# Reshaping a nanobody against an Aurantimonas peptidoglycan-binding domain-containing protein

Target sequence: MSPTLKERDESMDVYALQIVLGALGYCTSMDGTYGRMTTNAVSHFQEKHKLPMTGEADSRTARRIKLEIQERGRRLRSAALAAGQVA

Starting nanobody, numbered sequentially along its chain: EVQLQASGGGLVQAGGSLRLSCAASRSIADILFTGWYRQAPGKQRELVASIVSDISNYYPDSVKGRFAISRDNAENTVYLQMNSLKPEDTAVYYCNTGENVLKFFWGQGTQVTVSS

The two are predicted to dock like this:
Amino acid sequence: MSPTLKERDESMDVYALQIVLGALGYCTSMDGTYGRMTTNAVSHFQEKHKLPMTGEADSRTARRIKLEIQERGRRLRSAALAAGQVA
Amino acid sequence: EVQLQASGGGLVQAGGSLRLSCAASRSIADILFTGWYRQAPGKQRELVASIVSDISNYYPDSVKGRFAISRDNAENTVYLQMNSLKPEDTAVYYCNTGENVLKFFWGQGTQVTVSS
Repeated sequence: MSPTLKERDESMDVYALQIVLGALGYCTSMDGTYGRMTTNAVSHFQEKHKLPMTGEADSRTARRIKLEIQERGRRLRSAALAAGQVA
Repeated sequence: EVQLQASGGGLVQAGGSLRLSCAASRSIADILFTGWYRQAPGKQRELVASIVSDISNYYPDSVKGRFAISRDNAENTVYLQMNSLKPEDTAVYYCNTGENVLKFFWGQGTQVTVSS
């Protein structure tokens, strides 16, 4: 059992990863196939967040993706509250 | 471990509506992602709606404007509202959810049949 998604993997888990990467602004095929676009998106995310640039979605990378989405959610909620208070 | 129960399928006339439910066995407040998918006979499973935390919703063009995903954290349930149904929407519909991108849980499918 491998907790890693990587190039050439084909699965619905890869599909879900691609959707999440799209939510972060990365362009992927969203086809359930871990191809070059998915590898490049993960590598770019890893570089941006000072992780090893493997292009593979391992446990550390997955945890950092979750944190980034949570942080963006907090920022969007904070912006909405500030706008509501001003209005 | 999260267990998902998809429900709300059935037989409906073209132009009708259905609301599917994907009920989680535990709190979904930390859910990163929920998706709805469908699989027609002889076809690959395809995404029809997704929601990523509080930051985005997505729909493919085939259902955009007709389907709407929503989440109710108090009821631990994600919904798919399907309007203006067409015979080509006939499929088994599935939901999934995950707290991170390496661990997803899948619900059992629910049959939707749209008659002309």

All structures and outcomes here are computed predictions, with nothing measured in a laboratory.

## Phe33→Tyr/Ser50→Lys

The binder's Phe33, in CDR1, packs against target Ala16, Ile19 and Val20, while Ser50, in CDR2, grazes Ile19. Is replacing both predicted to harm or help the complex?

Result: Harm, so the starting design remains the current lead. Tyr33 keeps only Ala16, Lys50 still just grazes Ile19, and binder Asp54 loses its salt bridge to target Arg77. Added polarity may suit this hydrophobic patch poorly.

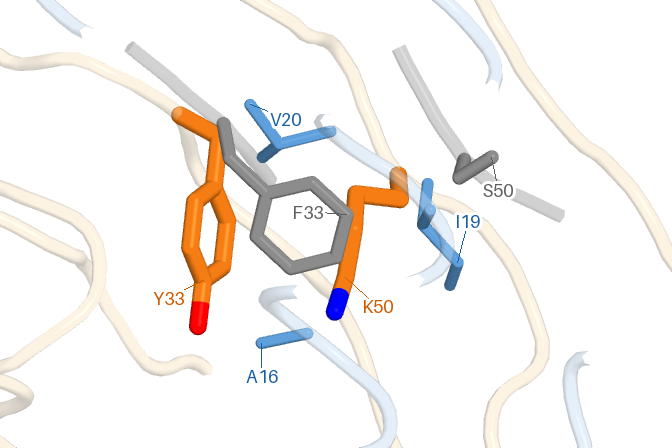
Phe33→Tyr/Ser50→Lys beside target Ala16, Ile19 and Val20, with old side chains gray, new ones orange and target residues blue. Throughout, dashed lines are the polar contacts of just the one model drawn; some don't hold up in repeat predictions, and the text doesn't count them.

## Ser53→Gly

Ser53, in CDR2, brushes target Ile69. With glycine here, would the modelled complex be more or less stable?

Result: More stable, making this the current lead. Gly53 also brushes Ile69, and the binder's framework Trp106 gains a hydrogen bond to target Asp13. Glycine's flexibility may help the loop settle.

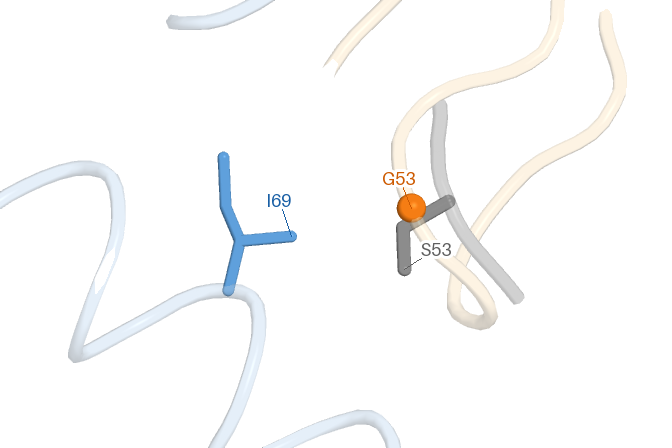
Ser53→Gly beside target Ile69.

## Asn100→Thr

Asn100, in CDR3, rests against target Ala62. Does threonine weaken or strengthen the predicted association?

Result: It does neither, and the current lead stands. Thr100 only skims target Ala62 and Lys66, suggesting that asparagine's packing matters little.

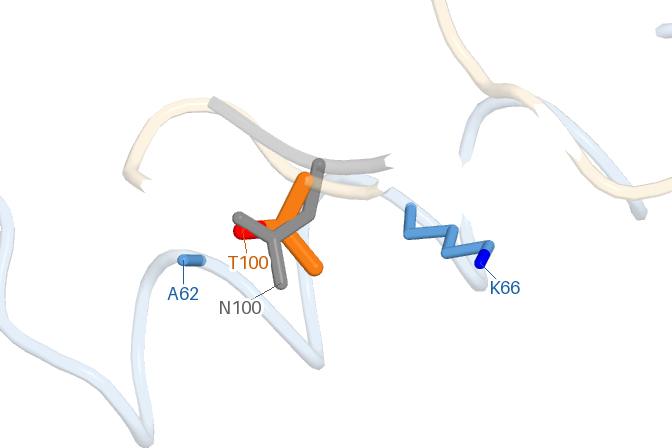
Asn100→Thr beside target Ala62 and Lys66.

## Ser50→Ile/Asn100→Thr

The binder's Ser50 grazes target Ile19, and Asn100 meets Ala62. Is this pair an expected help or hindrance to binding?

Result: A help, and both enter the current lead. Ile50 packs against target Ile19, though binder Phe33 loses Ile19 and Val20. Since Thr100 alone was neutral, isoleucine's hydrophobic contact may contribute in this setting.

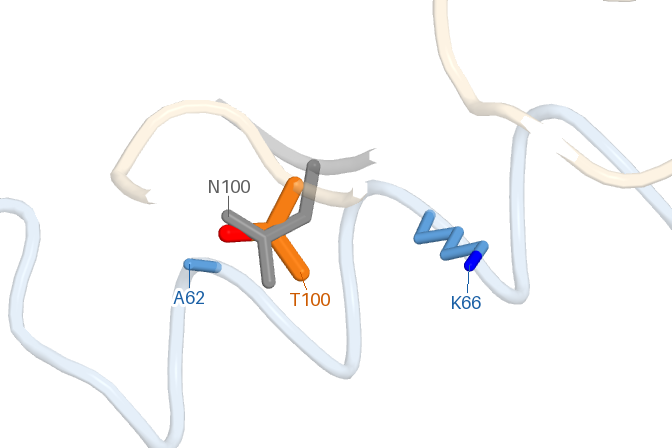
Asn100→Thr beside target Ala62 and Lys66.

## Tyr58→His

Tyr58, in CDR2, lies against target Tyr15, Ile19 and Met30. Which way does predicted binding move with histidine?

Result: It stays about level, leaving the current lead unchanged. His58 retains only Ile19, so the other contacts appear dispensable.

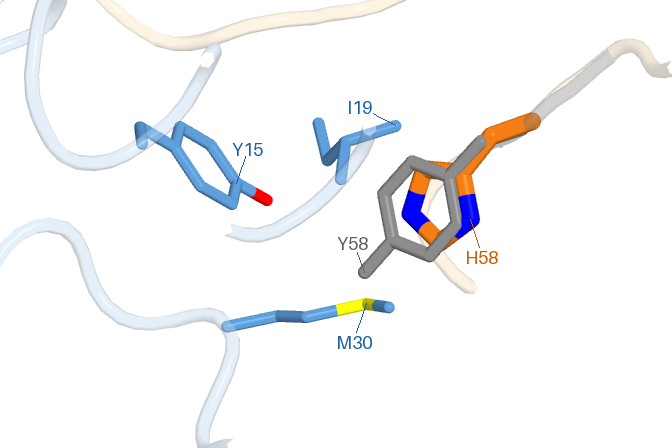
Tyr58→His beside target Tyr15, Ile19 and Met30.

## Thr100→Glu

The binder's Thr100 skims target Ala62 and Lys66. Is glutamate harmful or helpful to the modelled complex?

Result: Very harmful, and it is dropped. Glu100 approaches target Arg63 and Lys66 without forming a salt bridge, and binder Leu102 loses target Thr4. A longer, charged side chain may unsettle CDR3 where asparagine and threonine fit.

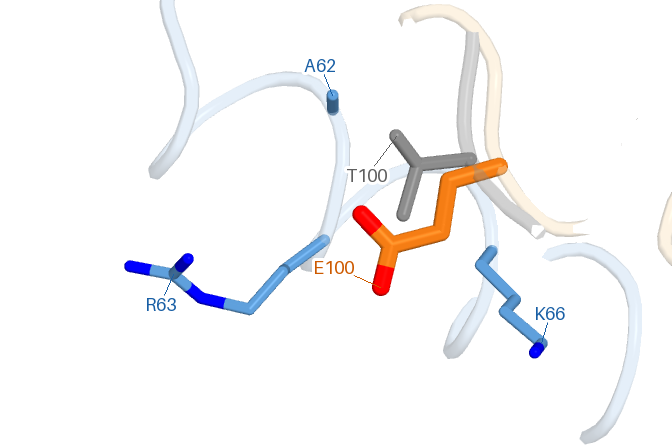
Thr100→Glu beside target Ala62, Arg63 and Lys66.

## Asp30→Glu/Leu102→Trp

Asp30, in CDR1, makes backbone hydrogen bonds with target Lys66 and Gln70. Leu102, in CDR3, nestles among target Pro3, Thr4, Leu5, Asp58 and Ala62. Would replacing both raise or lower predicted stability?

Result: Lower it sharply, so neither is kept. Glu30 bonds with Gln70, while Trp102 trades Pro3, Thr4 and Asp58 for Ser2, Asp13 and Ala57. Binder Val101 loses target Ala62. Tryptophan may be too bulky, though its effect is not isolated.

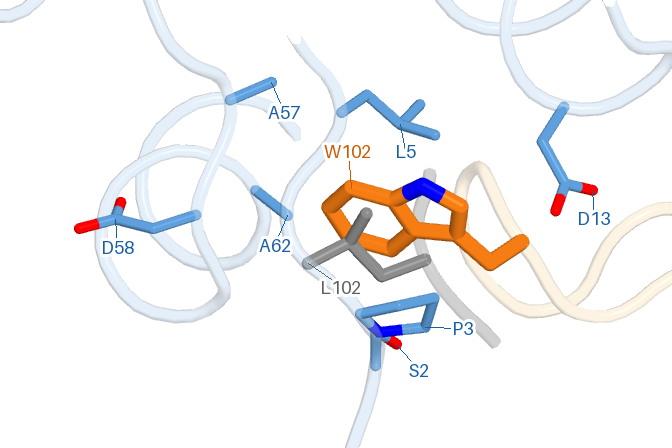
Leu102→Trp among target Ser2, Pro3, Leu5, Asp13, Ala57, Asp58 and Ala62.

## Asp30→His

The binder's Asp30 has backbone hydrogen bonds with target Lys66 and Gln70. Does histidine weaken or strengthen the computed association?

Result: Neither, and the current lead stays. His30 only brushes those residues, so the bonds seem to add little.

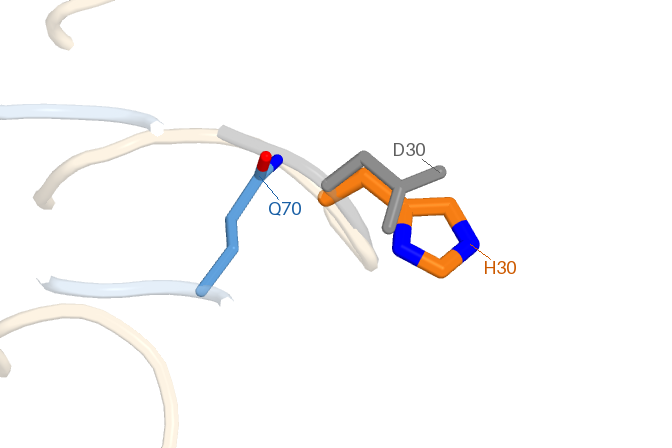
Asp30→His beside target Gln70.

## Phe33→Trp

In the current lead, Phe33 packs against target Ala16. What is the predicted verdict on tryptophan: help, hindrance or neither?

Result: A hindrance, so phenylalanine stays. Trp33 still meets Ala16, while binder Tyr58 loses target Tyr15. The larger ring may sit awkwardly against this helix.

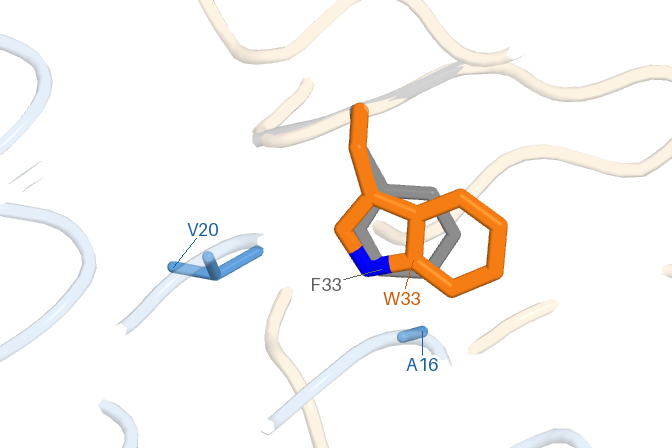
Phe33→Trp beside target Ala16 and Val20.

## Phe33→Tyr/Val101→Glu

The binder's Phe33 meets target Ala16, and Val101, in CDR3, packs against Leu17, Val20 and Ala62. In which direction does this pair move predicted binding?

Result: Steeply downward, and both are discarded. Tyr33 keeps Ala16, but Glu101 leaves valine's site and merely grazes target Ser2. Binder Leu102 also loses target Pro3 and Thr4. The hydrophobic site probably rejects a charge, although Tyr33 may share the blame.

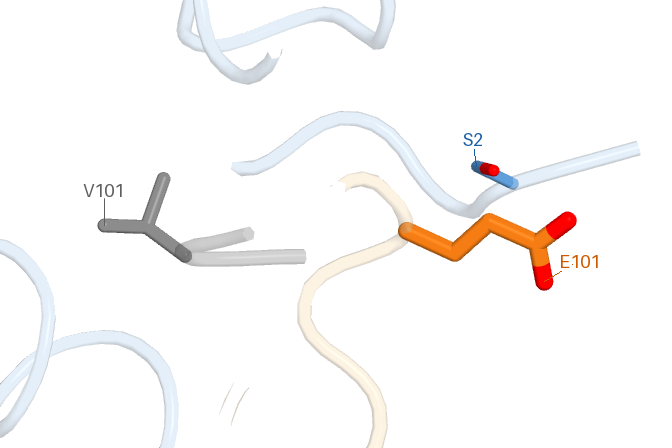
Val101→Glu near target Ser2, with the old binder laid onto the new pose.

## Ile55→Val/Phe104→His

Ile55, in CDR2, contacts target Ala23, Ile69, Arg72 and Leu76. Phe104, in CDR3, covers target Asp13 and Ala16. Are these replacements expected to harm or help the complex?

Result: Help, giving a new current lead. Val55 preserves isoleucine's contacts, while His104 packs against Asp13 and hydrogen-bonds to it. A polar ring plausibly suits that acidic neighbor, but neither replacement is tested alone.

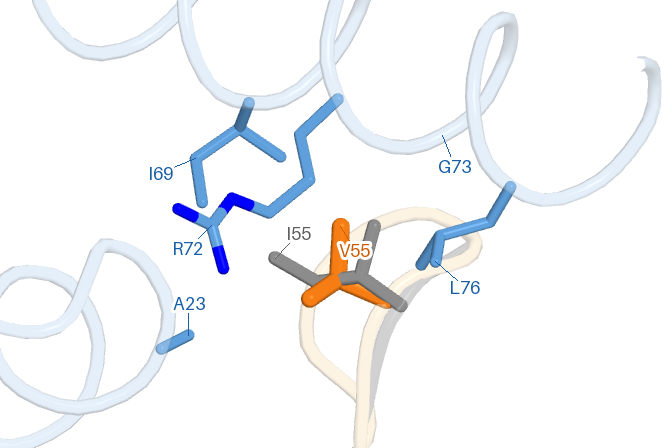
Ile55→Val among target Ala23, Ile69, Arg72, Gly73 and Leu76.

## Asp54→Gln/Tyr58→Ile

Asp54, in CDR2, touches target Gly73 and forms a salt bridge with Arg77, while Tyr58 rests on target Ile19 and Met30. Would this variant's modelled complex be more or less stable?

Result: About equally stable, so the current lead holds. Gln54 skims Gly73 and Leu76, and Ile58 grazes Ile19. Neither the salt bridge nor the aromatic ring seems essential.

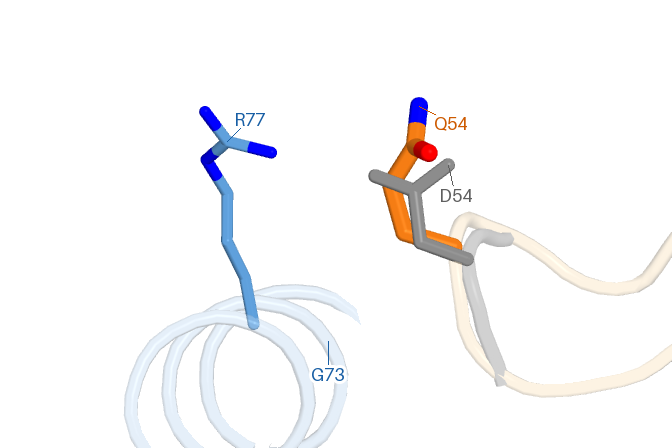
Asp54→Gln beside target Gly73 and Arg77.

## Tyr58→His/Gly98→Ala

The binder's Tyr58 contacts target Ile19 and Met30, whereas Gly98, in CDR3, has no lasting target contact. Does this pair weaken or strengthen the predicted association?

Result: Neither, and it is set aside. His58 keeps Ile19 and hydrogen-bonds to target Tyr15, while Ala98 stays clear of the target. Binder His104 loses its hydrogen bond to Asp13, so gains and losses may balance.

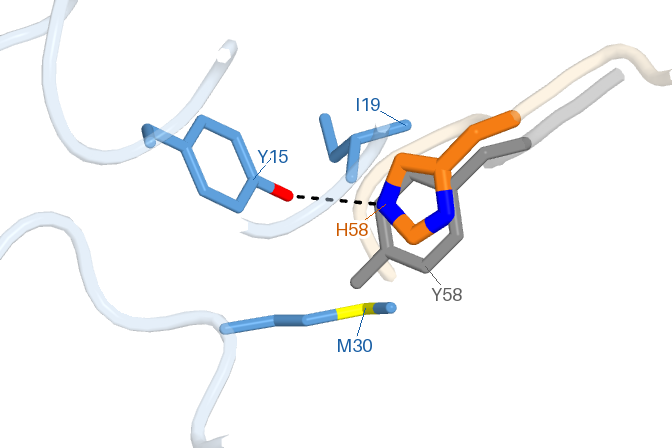
Tyr58→His beside target Tyr15, Ile19 and Met30.

## Val55→Thr/Leu102→Lys

The binder's Val55 packs against target Ala23, Ile69, Arg72 and Leu76, and Leu102 against Pro3, Leu5, Asp58 and Ala62. Do the predictions make this pair a help or a hindrance?

Result: A major hindrance, and the current lead stays. Thr55 loses Ala23 and Ile69. Lys102 loses Pro3 but hydrogen-bonds with Ser2 and Ser59. The new bonds apparently cannot repay the loss of hydrophobic packing at one or both sites.

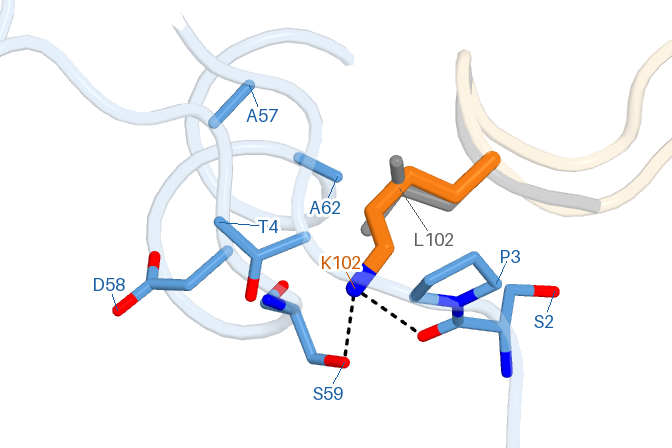
Leu102→Lys among target Ser2, Pro3, Thr4, Ala57, Asp58, Ser59 and Ala62.

## Gly53→Ile/Leu102→Tyr

The binder's Gly53 brushes target Ile69, and Leu102 sits among Pro3, Leu5, Asp58 and Ala62. Where does predicted binding go when both grow?

Result: Far downward, so neither is adopted. Ile53 gains no packing, and binder Val52 and Val55 lose target Val20 and Leu76, respectively. Tyr102 gives up Asp58, reaches Asp13 and hydrogen-bonds to Ser59's backbone. Extra bulk at either position may displace its loop.

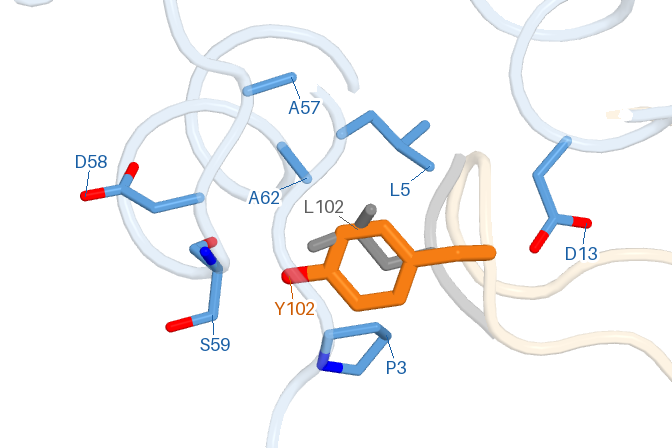
Leu102→Tyr among target Pro3, Leu5, Asp13, Ala57, Asp58, Ser59 and Ala62.

## Asp30→Gly/Tyr58→Asn

The binder's Asp30 makes a backbone hydrogen bond with target Gln70, and Tyr58 contacts Ile19 and Met30. Is shrinking both harmful or helpful to the computed complex?

Result: Roughly neutral, and the current lead remains. Gly30 preserves the backbone bond, while Asn58 just grazes Ile19. Both side chains again look expendable.

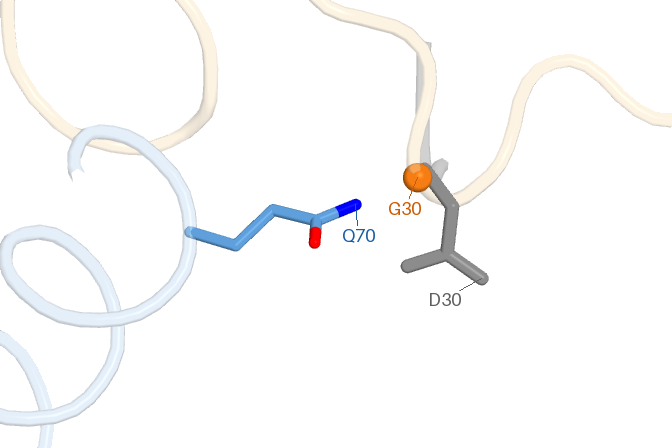
Asp30→Gly beside target Gln70.

## Ser56→Ala/Tyr58→His

In CDR2, Ser56 skims target Ala23, and Tyr58 rests on Ile19 and Met30. Would this pair leave the predicted complex more or less stable?

Result: About as stable, so it is not carried forward. Ala56 still skims Ala23, and His58 keeps Ile19. The serine hydroxyl appears to contribute little.

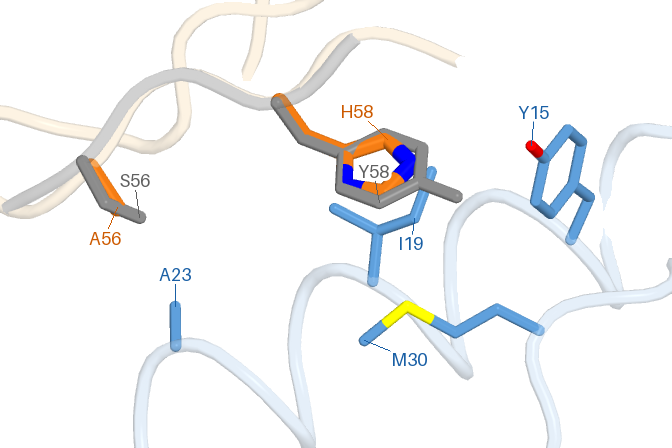
Ser56→Ala/Tyr58→His beside target Tyr15, Ile19, Ala23 and Met30.

## Ile50→Ser/Gly98→Ala

The binder's Ile50 packs against target Ile19, while Gly98 makes no steady contact. Does this variant weaken or strengthen the modelled association?

Result: It strengthens it and becomes the current lead. Ser50 only grazes Ile19 and Ala98 remains out of contact, but binder Phe33 regains target Ile19 and Val20, and framework Leu47 packs against Ile19. Serine may make room for these neighbors, or alanine may steady CDR3. Since isoleucine featured in an earlier gain, the preference at position 50 seems to depend on context.

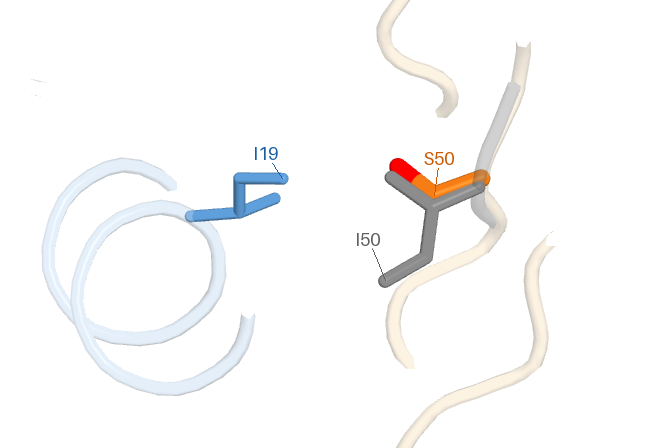
Ile50→Ser beside target Ile19.

## Lys103→Leu

Lys103, in CDR3, has no persistent target contact. Is leucine a predicted help, hindrance or neither?

Result: Neither, really, and lysine stays. Leu103 also makes no steady contact, which probably explains the indifference.

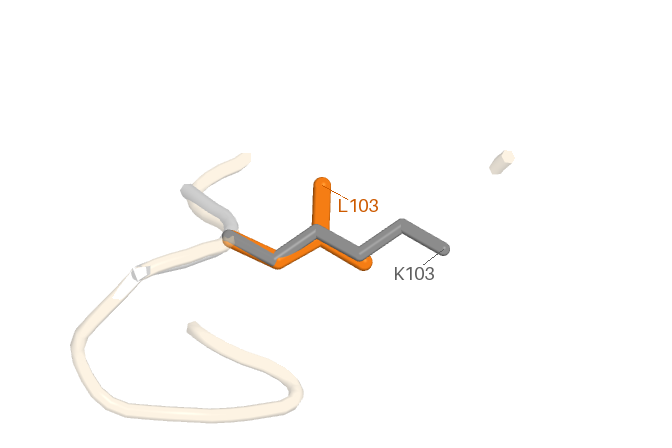
Lys103→Leu, with no target residue close enough to draw.

## What this target wants from a binder

The best design carries Ser53→Gly/Ile55→Val/Gly98→Ala/Asn100→Thr/Phe104→His. It has a confidently modelled interface and is predicted to bind far better than the starting nanobody.

Final sequence: EVQLQASGGGLVQAGGSLRLSCAASRSIADILFTGWYRQAPGKQRELVASIVGDVSNYYPDSVKGRFAISRDNAENTVYLQMNSLKPEDTAVYYCNTAETVLKHFWGQGTQVTVSS

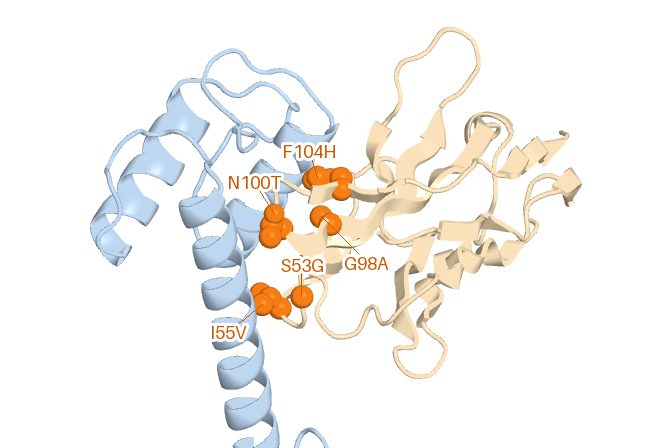
The final complex, with the target pale blue, the binder pale orange and side chains that differ from the start as orange spheres.

The predictions favor hydrophobic side chains of moderate size at the core. The binder's Val101 meets target Leu17, Val20 and Ala62, and its Leu102 fits between target Pro3–Leu5 and Ala57, Asp58 and Ala62. Binder Phe33 covers target Ala16, Ile19 and Val20, while Val55 meets Ile69, Arg72 and Leu76. The binder's Leu32, Val52, Tyr37, Leu47 and Trp106 add packing, and its Glu99 forms a salt bridge with target Lys66, though none of these is varied.

Around that core, the predictions favor glycine at binder position 53 and a modest, uncharged residue at 100. Histidine at 104 appears compatible with target Asp13, even though their hydrogen bond is absent from the final model. Binder positions 30, 54, 56, 58 and 103 look tolerant, while 50 depends on its surroundings.

The predictions argue against tryptophan at binder position 33 and glutamate at 100. On the less certain evidence of paired replacements, they also disfavor tyrosine at 33, lysine at 50, bulk at 53, polarity at 55, charge at 101, and aromatic or charged side chains at 102.